Side-chain swaps in an antibody Fv against a Clostridium botulinum cytoskeletal protein

The target was a polymer-forming cytoskeletal protein from Clostridium botulinum. The site spanned several strands and their adjoining loops, mixing isoleucines and glycines with histidines and other polar residues.

Target sequence: MLKGVINVIIDDKYMINESIKENIEVIKEGQLEIHGILTGDIYLKDNASLEHHGIINGSIYLYDNSKATLHGTINGDVINKGGTLEILGIVDEKVININGKTIINKDAIVGKERYIETVEL

Starting Fv sequence: VH: EVQLVQSGAEVKKPGESLKISCKGSGYNFTKSFMGWVRQMPGKGLEWMGIIYPLSIHGRYSPSFQGQVTISADKSITTAYLQWSSLKASDTAMYYCARVDVNDDTLLVRLWGQGTLVTVSS VL: DIVMTQTPLSSPVTLGQPASISCRSSQSLYNSFDINVLSWLQQRPGQPPRLLIYEASNRASGVPDRFSGSGAGTDFTLKISRVEAEDVGVYYCMQYYDIIRTFGGGTKVEIK

Modelled complex:
């Protein structure tokens, strides 16, 4: 499989309830909701949104005006390049705020650090 | 050793509330999903719903949406199934089921011992 | 919902003779990893369900080799090569493609 290749483009409302292996780009105000397992990377563009309640084995990239609410587990990085990011669950690697707004909620775990209070980056 | 231990049998009247529990031990509670299954007397198995313990929302089979609430408390490694108002038709055996997420699949490997709920006047 | 259709409903069998149980799904159970995400469960009288077979054909730990699973896509079979008294119970197929699982209707295996 070629790394970084976009396999699926979502521009509407879509829900993942299974275990899939895909790299996903969400565009044009598309809305992705995850309750199963996604193995691959997610790119959020153009006011796209993500509600995550399951497990992602890969990394998440937020671009200008995108939005992500991450209740579940991410086994990878979460990189905010201009969106609004809220982390409530577990990020195994790093959370990086390049631009935009990032909130790490109380009880979230990033790397090995458990947050005892809500922090804005 | 991985175990799922459910709360004891319940005898209730219609209209009463109930919350039953399933305590997991011997594994990382936040790295698996927990399902709930109903078996009415003399009948087959019915999947009620599932929760990822870090999520604030369970996901439900259509016939159970709005009928029960599935929740979890990660601090005591326990999942819950609750009714706000029991009906006689809720008389059944209830099983919790651990959904393994160590593979590329969402396999149920382990079942709780069951909780018998009897609802009668 | 993925509908699971299981036959027969009842399988009375003479000790030592084979039993065969069929399960059909309303859609393919091949996932993105090319795995048939179909399991078989055994429920002995008065006991919780127990995993027998996963990925259509893999025996779970501690399951005797007289149990075998086969099939792919939408059609699956559980076979017991020589039924023993301890095999009495109800057998279910279950899809685990979707987090909202569904079961076959069950097959009661009993000694005649």
């Amino acid at each position: 499989m070629l790394k970084g290749v976009i396999n699926v483009i979502i521009d509407d409302k879509y829900m993942i309830n299974e275990s899939i292996k895909e790299n996903i780009e969400v565009i044009k105000e598309g809305q992705l909701e995850i309750h199963g397992i996604l193995t691959g990377d997610i790119y959020l563009k153009d006011n796209a949104s993500l509600e995550h309640h399951g497990i992602i084995n890969g990394s998440i990239y937020l671009y200008d005006n995108s939005k992500a609410t991450l209740h579940g587990t991410i086994n990878g990085d979460v990189i905010n390049k201009g969106g609004t990011l809220e982390i409530l669950g577990i990020v195994d690697e790093k959370v990086i705020n390049i631009n935009g707004k990032t909130i790490i909620n109380k009880d979230a775990i990033v790397g090995k650090e458990r947050y005892i209070e809500t922090v804005e980056l | 050793e991985v175990q799922l231990v459910q709360s004891g049998a319940e005898v209730k009247k219609p209209g009463e509330s109930l919350k039953i529990s399933c305590k997991g031990s011997g594994y990382n509670f936040t790295k698996s999903f927990m399902g709930w299954v109903r078996q009415m007397p003399g009948k087959g198995l019915e999947w009620m719903g599932i929760i990822y313990p870090l999520s604030i929302h369970g996901r439900y089979s259509p016939s159970f949406q709005g009928q029960v609430t599935i929740s979890a408390d990660k601090s005591i490694t326990t999942a819950y199934l609750q009714w706000s108002s029991l009906k006689a038709s809720d008389t059944a055996m209830y099983y919790c089921a651990r959904v393994d997420v160590n593979d590329d699949t969402l396999l149920v490997r382990l079942w709780g011992q069951g909780t018998l709920v009897t609802v009668s006047s | 919902d993925i509908v699971m259709t299981q036959t027969p409903l009842s399988s009375p069998v003479t000790l030592g003779q084979p039993a065969s149980i069929s399960c059909r799904s309303s859609q393919s159970l091949y996932n993105s990893f090319d795995i048939n995400v179909l399991s078989w469960l055994q429920q002995r009288p008065g006991q919780p369900p127990r995993l027998l077979i996963y990925e259509a054909s893999n025996r779970a730990s501690g399951v005797p080799d007289r149990f075998s699973g086969s099939g792919a896509g939408t059609d699956f079979t559980l076979k017991i090569s020589r039924v023993e008294a301890e095999d009495v119970g109800v057998y279910y197929c279950m899809q685990y493609y979707d987090i909202i699982r569904t079961f076959g209707g069950g097959t009661k295996v009993e000694i005649k």

All structures and outcomes were computed predictions, and none was tested by experiment. Binder residues carry H: or L: for the heavy or light chain, and target residues have no prefix. Numbering is sequential along each chain and follows no antibody scheme.

In the starting model, H:Phe33, H:Tyr52, H:Val101 and H:Leu106 covered the patch around Ile37, Gly54 and Ile55, while the light chain lay along the stretch from Asn17 to Lys21. Each round applied one or more swaps to the current lead, the best design so far, and was judged against it.

Round 1 made the swap L:S32R in CDR-L1, where the serine rested against Ile20 and Lys21. The calculation strongly disfavored it, and the Fv could no longer be placed reliably on the target. A long, positive side chain probably fitted poorly into a small space beside a lysine.

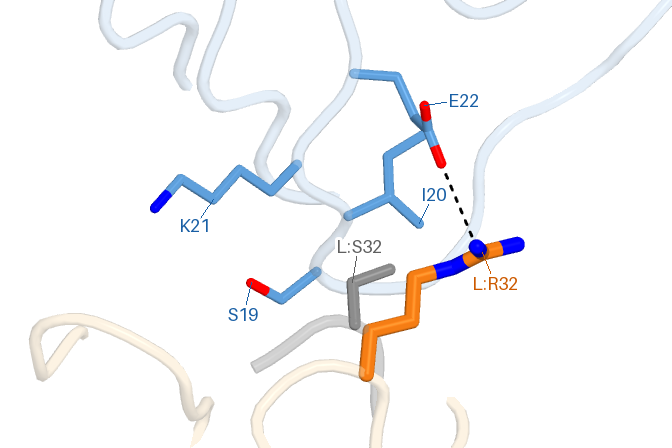
The swap L:S32R near target Ile20 and Lys21, with the old side chain gray, the new one orange and target residues blue. Dashes in these pictures mark polar contacts in a single prediction; the text goes by what most predictions agree on, which may be fewer bonds.

Round 2 combined H:Y52S, H:I56H and L:F33S. In CDR-H2, the tyrosine had covered Gly54, Ile55, Gly72 and Thr73, hydrogen-bonding to the last, and the isoleucine had touched His71. The CDR-L1 phenylalanine had lain on Ile20 and Lys21. The combination was heavily disfavored and gave no dependable model of the complex. Removing two aromatic rings at once may have cost too much buried surface, although no single swap could be blamed.

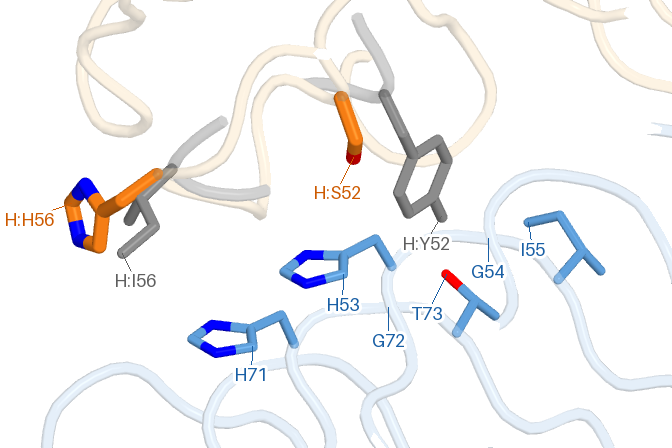
H:Y52S and H:I56H beside target His53 to Ile55 and His71 to Thr73.

Round 3 tested L:Y97N in CDR-L3, whose tyrosine leaned on Glu18. This variant was disfavored. The asparagine only grazed Glu18, which suggested that it lacked the reach and broad face of the ring.

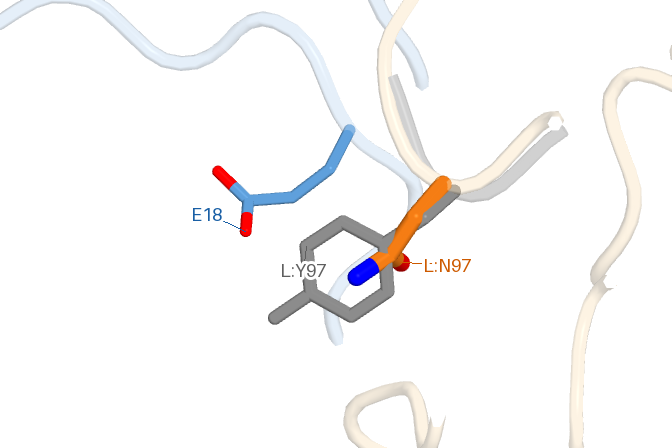
L:Y97N beside target Glu18.

Round 4 paired H:L106F, at a CDR-H3 leucine in contact with Ile37, with L:F33L, at the ring over Ile20 and Lys21. The calculation disfavored the pair by a wide margin and found no convincing placement. Crowding at Ile37 by the larger side chain was a plausible cause, but its effect was not separated from that of the light-chain swap.

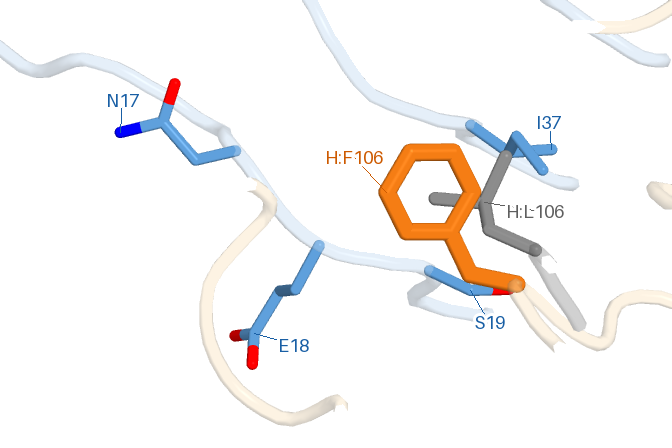
H:L106F with target Asn17, Glu18, Ser19 and Ile37.

Round 5 introduced H:K31R in CDR-H1, where the lysine only just reached Asn75. The swap was favored, and the variant became the current lead. The arginine formed a hydrogen bond to Asn75 and a salt bridge with Asp92, and H:Leu54 gained contact with Gly72. Since both side chains are positive, the gain probably came from the longer reach and multiple donors of the guanidinium group, which can engage two partners together.

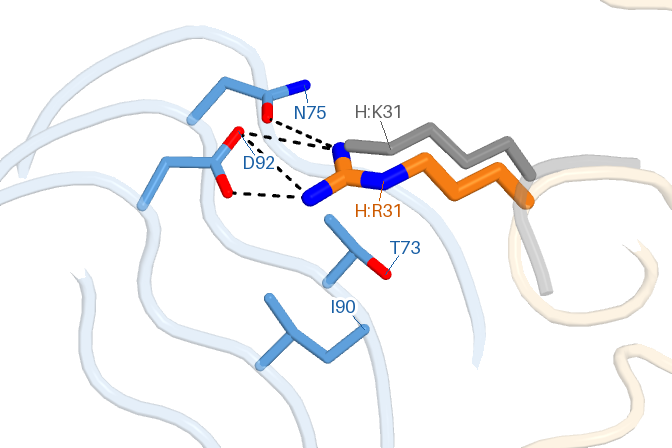
H:K31R among target Thr73, Asn75, Ile90 and Asp92.

Round 6 brought together H:T30V and H:F33I in CDR-H1 and H:T105A in CDR-H3. The phenylalanine had sat on Ile55, whereas H:Thr30 only brushed Thr73 and Ile90, and H:Thr105 only brushed Ser19 and Ile37. The set was strongly disfavored. Neither new CDR-H1 residue held a stable contact, and the alanine stayed at the fringe of Ile37. H:Tyr52 also left Gly72 and Thr73 and bonded to the His35 backbone. Loss of the ring on Ile55 was a likely contributor, though it was not tested alone.

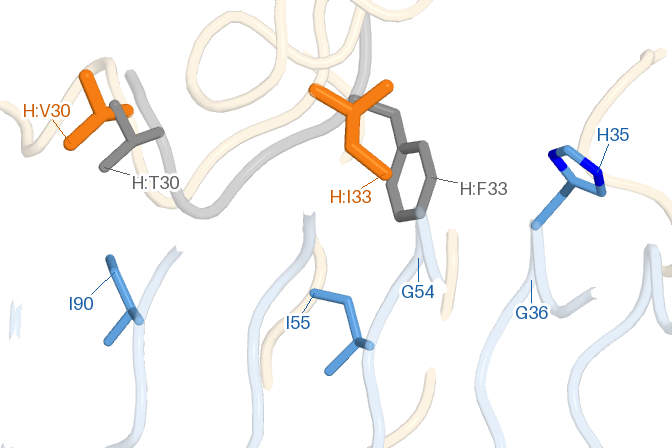
H:F33I and H:T30V with target His35, Gly54, Ile55 and Ile90.

Round 7 applied L:F33E to the phenylalanine on Ile20 and Lys21. The calculation showed no clear preference, so the current lead was kept. The glutamate lost Ile20 but formed a salt bridge with Lys21. L:Ser32 exchanged its packing for a hydrogen bond to the Lys21 backbone, H:Asp104 bonded to Thr39, and H:Leu106 reached Ser19. The polar gains appeared to offset the lost nonpolar contact.

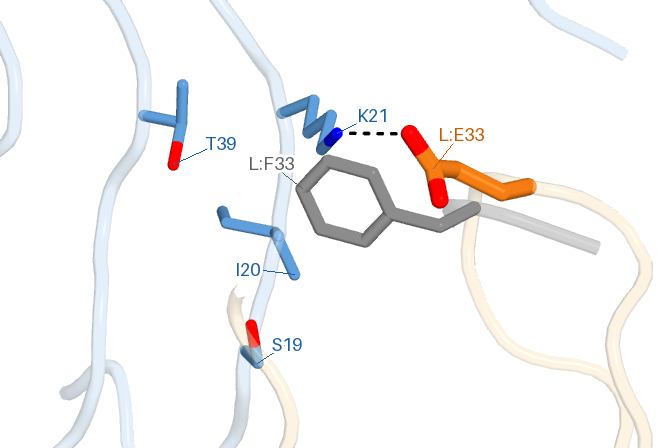
L:F33E near target Ser19, Ile20, Lys21 and Thr39.

Round 8 combined H:R31K with H:L54R. The arginine had engaged Asn75 and Asp92, and the CDR-H2 leucine had lain against Gly72 and Ile90. The result was sharply disfavored. The restored lysine touched Ile90 but held neither polar partner. H:Arg54 contacted Gly89 and Ile90 and bonded to the backbone of Leu88 and Asp107, while H:Tyr52 lost packing against Gly54 and Thr73. Undoing round 5 presumably explained part of the drop, and the new arginine may have unsettled CDR-H2.

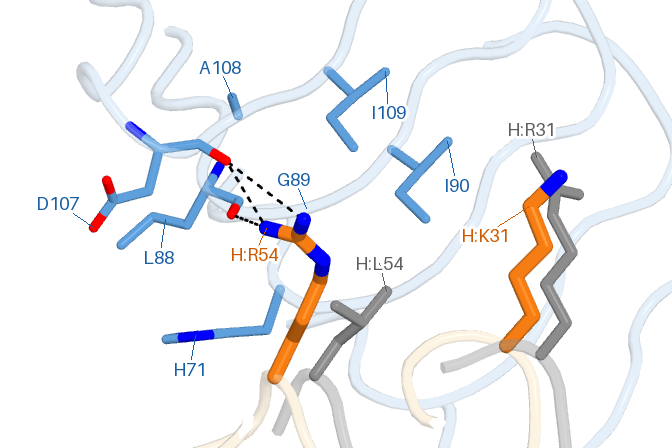
H:L54R and H:R31K with target Leu88, Gly89, Ile90 and Asp107.

Round 9 made H:T105M at the threonine that skimmed Ser19 and Ile37. It was neither favored nor disfavored and was not retained. The methionine scarcely met Ile37, so its extra bulk probably went unused. Hydrogen bonds appeared from L:Ser32 to the Lys21 backbone and from L:Tyr97 to Glu18, without evident benefit.

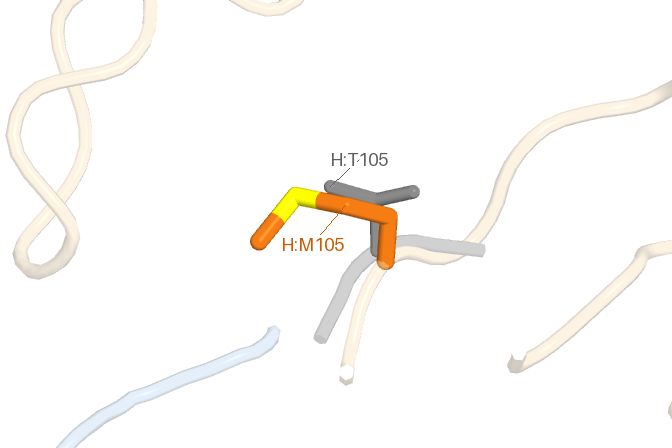
H:T105M, with no target residue near enough to be drawn.

Round 10 tested L:D98N at a CDR-L3 aspartate in marginal contact with Asn17. The calculation rated it level with the current lead, which stayed. The asparagine was equally peripheral, suggesting that the charge mattered little there.

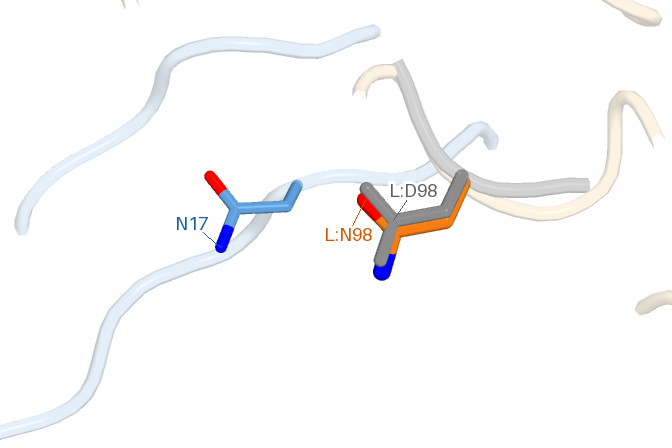
L:D98N beside target Asn17.

Round 11 paired H:I56G, at the isoleucine touching His71, with H:D104E, at a CDR-H3 aspartate with a backbone hydrogen bond to Ser19. The calculation favored the pair, and both swaps were carried forward. The glycine made no lasting contact, and the glutamate kept the backbone bond. H:Arg31 gained Ile90 and H:Leu54 gained Thr73 and Gly89, while H:Tyr52 lost Gly72 and H:Val101 lost Ile37. CDR-H2 may have settled differently, but these mixed changes did not clearly explain the gain or assign it to either swap.

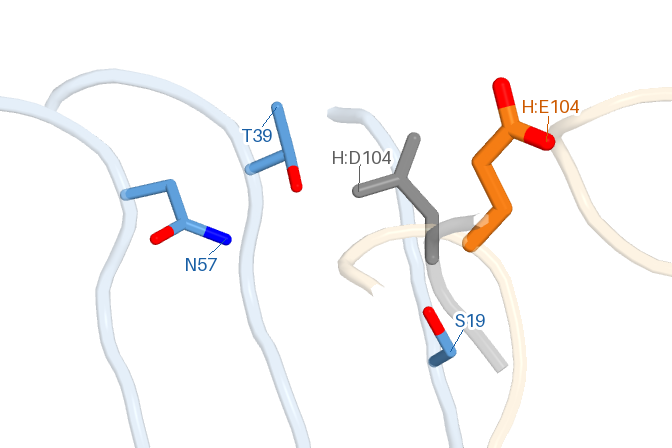
H:D104E with target Ser19, Thr39 and Asn57.

Round 12 combined H:Y52N, H:G56P and H:D103S. The tyrosine had contacted Gly54 and Ile55 and both touched and hydrogen-bonded to Thr73, while the glycine had no regular partner. The CDR-H3 aspartate had made a backbone hydrogen bond to Ser19 and a further bond to Asn57. This set was favored and became the current lead. H:Asn52 bonded to the His53 backbone and H:Pro56 rested on His71, whereas H:Ser103 made only glancing contacts and H:Leu54 let go of Thr73 and Gly89. Proline may have stiffened the loop while asparagine supplied an anchor that the shorter serine of round 2 could not, but the contributions were not isolated.

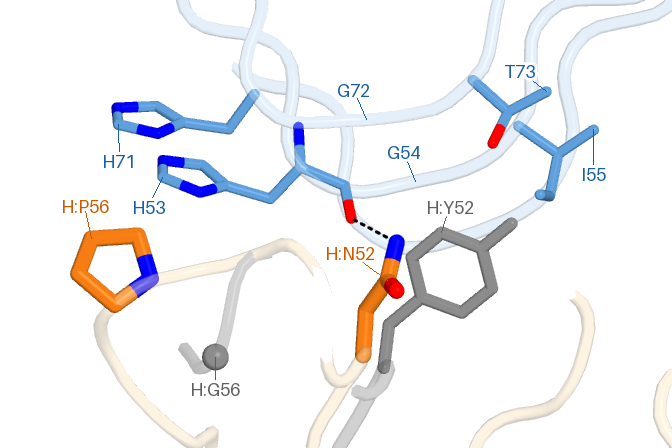
H:Y52N and H:G56P near target His53, Gly54, Ile55, His71 and Thr73.

Round 13 applied L:D98Y to the aspartate at the edge of Asn17. The calculation was essentially indifferent, and the swap was dropped. The tyrosine did lie against Asn17 and Glu18, but covering these polar loop residues apparently added little.

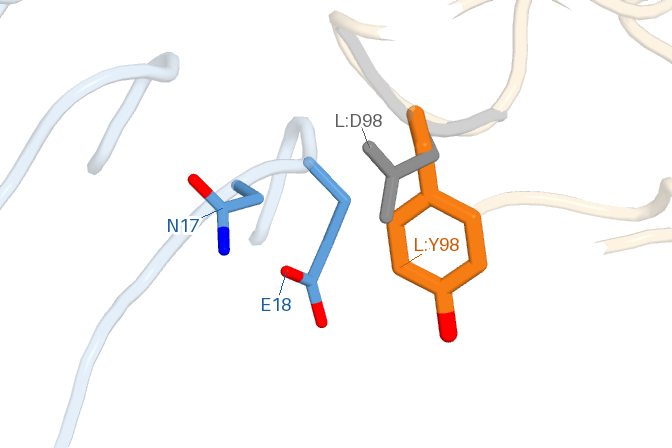
L:D98Y beside target Asn17 and Glu18.

Round 14 made L:D34N at a CDR-L1 aspartate with no persistent target contact. The variant came out about even, leaving the current lead in place. The asparagine found no partner either, consistent with a position outside the working interface.

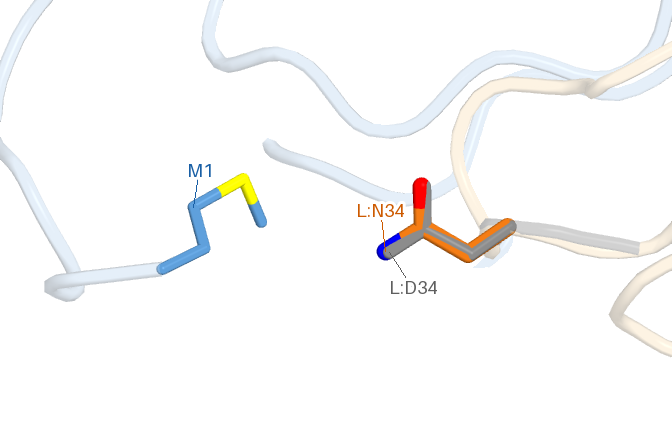
L:D34N with target Met1.

Round 15 paired H:R59A in CDR-H2 with H:L106I. The arginine had stretched over Met15 and His35, and the leucine had met Ile37. The calculation disfavored the pair. The isoleucine still met Ile37, and L:Asp98 gained contact with Asn17 and Glu18, but the alanine lost Met15 and hardly reached His35. Shortening the arginine was the more likely cause, although the change in branching at H:106 could have contributed.

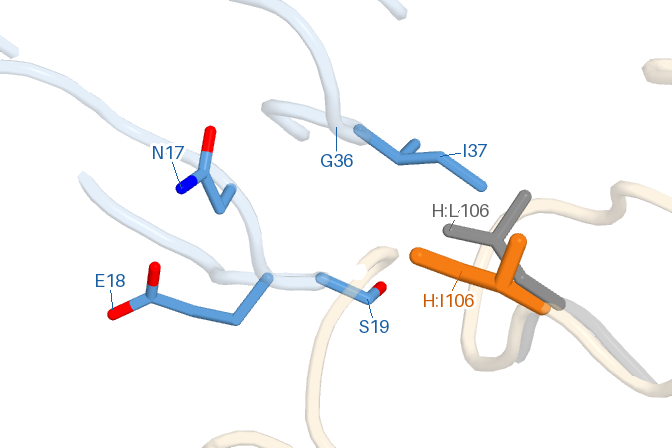
H:L106I with target Asn17, Ser19, Gly36 and Ile37.

The best design overall came from round 12 and was strongly favored over the start, with a confidently predicted interface. It carried H:K31R, H:Y52N, H:I56P, H:D103S and H:D104E, with the light chain unchanged.

Final Fv sequence: VH: EVQLVQSGAEVKKPGESLKISCKGSGYNFTRSFMGWVRQMPGKGLEWMGIINPLSPHGRYSPSFQGQVTISADKSITTAYLQWSSLKASDTAMYYCARVDVNSETLLVRLWGQGTLVTVSS VL: DIVMTQTPLSSPVTLGQPASISCRSSQSLYNSFDINVLSWLQQRPGQPPRLLIYEASNRASGVPDRFSGSGAGTDFTLKISRVEAEDVGVYYCMQYYDIIRTFGGGTKVEIK

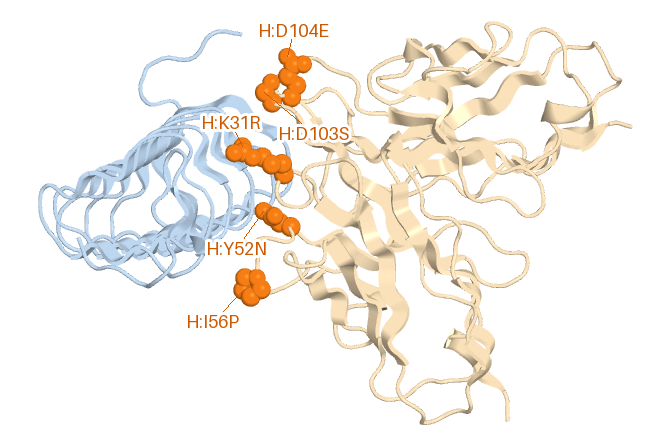
The whole final complex, with the target pale blue, the binder pale orange and side chains that differ from the start as orange spheres.

Taken together, the predictions favored a binder with a nonpolar centre and well-placed polar anchors. In the best model, H:Phe33, H:Val101 and H:Leu106 covered Ile37, Gly54 and Ile55, and H:Leu54 covered Gly72 and Ile90. Arginine at H:31, reaching Asn75 and Asp92, was the only gain traced to a single swap. Asparagine at H:52 and proline at H:56, facing His53 and His71, were favored within combinations, as were H:Ser103 and H:Glu104. H:Ser55 bonded to His53, and backbone hydrogen bonds tied H:Glu104 to Ser19 and L:Ile99 to Asn17.

Around that centre, the predictions preferred a small residue at L:32, a ring at L:97 and probably a long side chain at H:59. Either phenylalanine or glutamate served at L:33 beside Lys21, and the single swaps at L:34, L:98 and H:105 made little difference. The calculation argued against arginine at L:32 and asparagine at L:97 and, less certainly because they came with other swaps, against phenylalanine at H:106, arginine at H:54 and loss of the ring at H:33.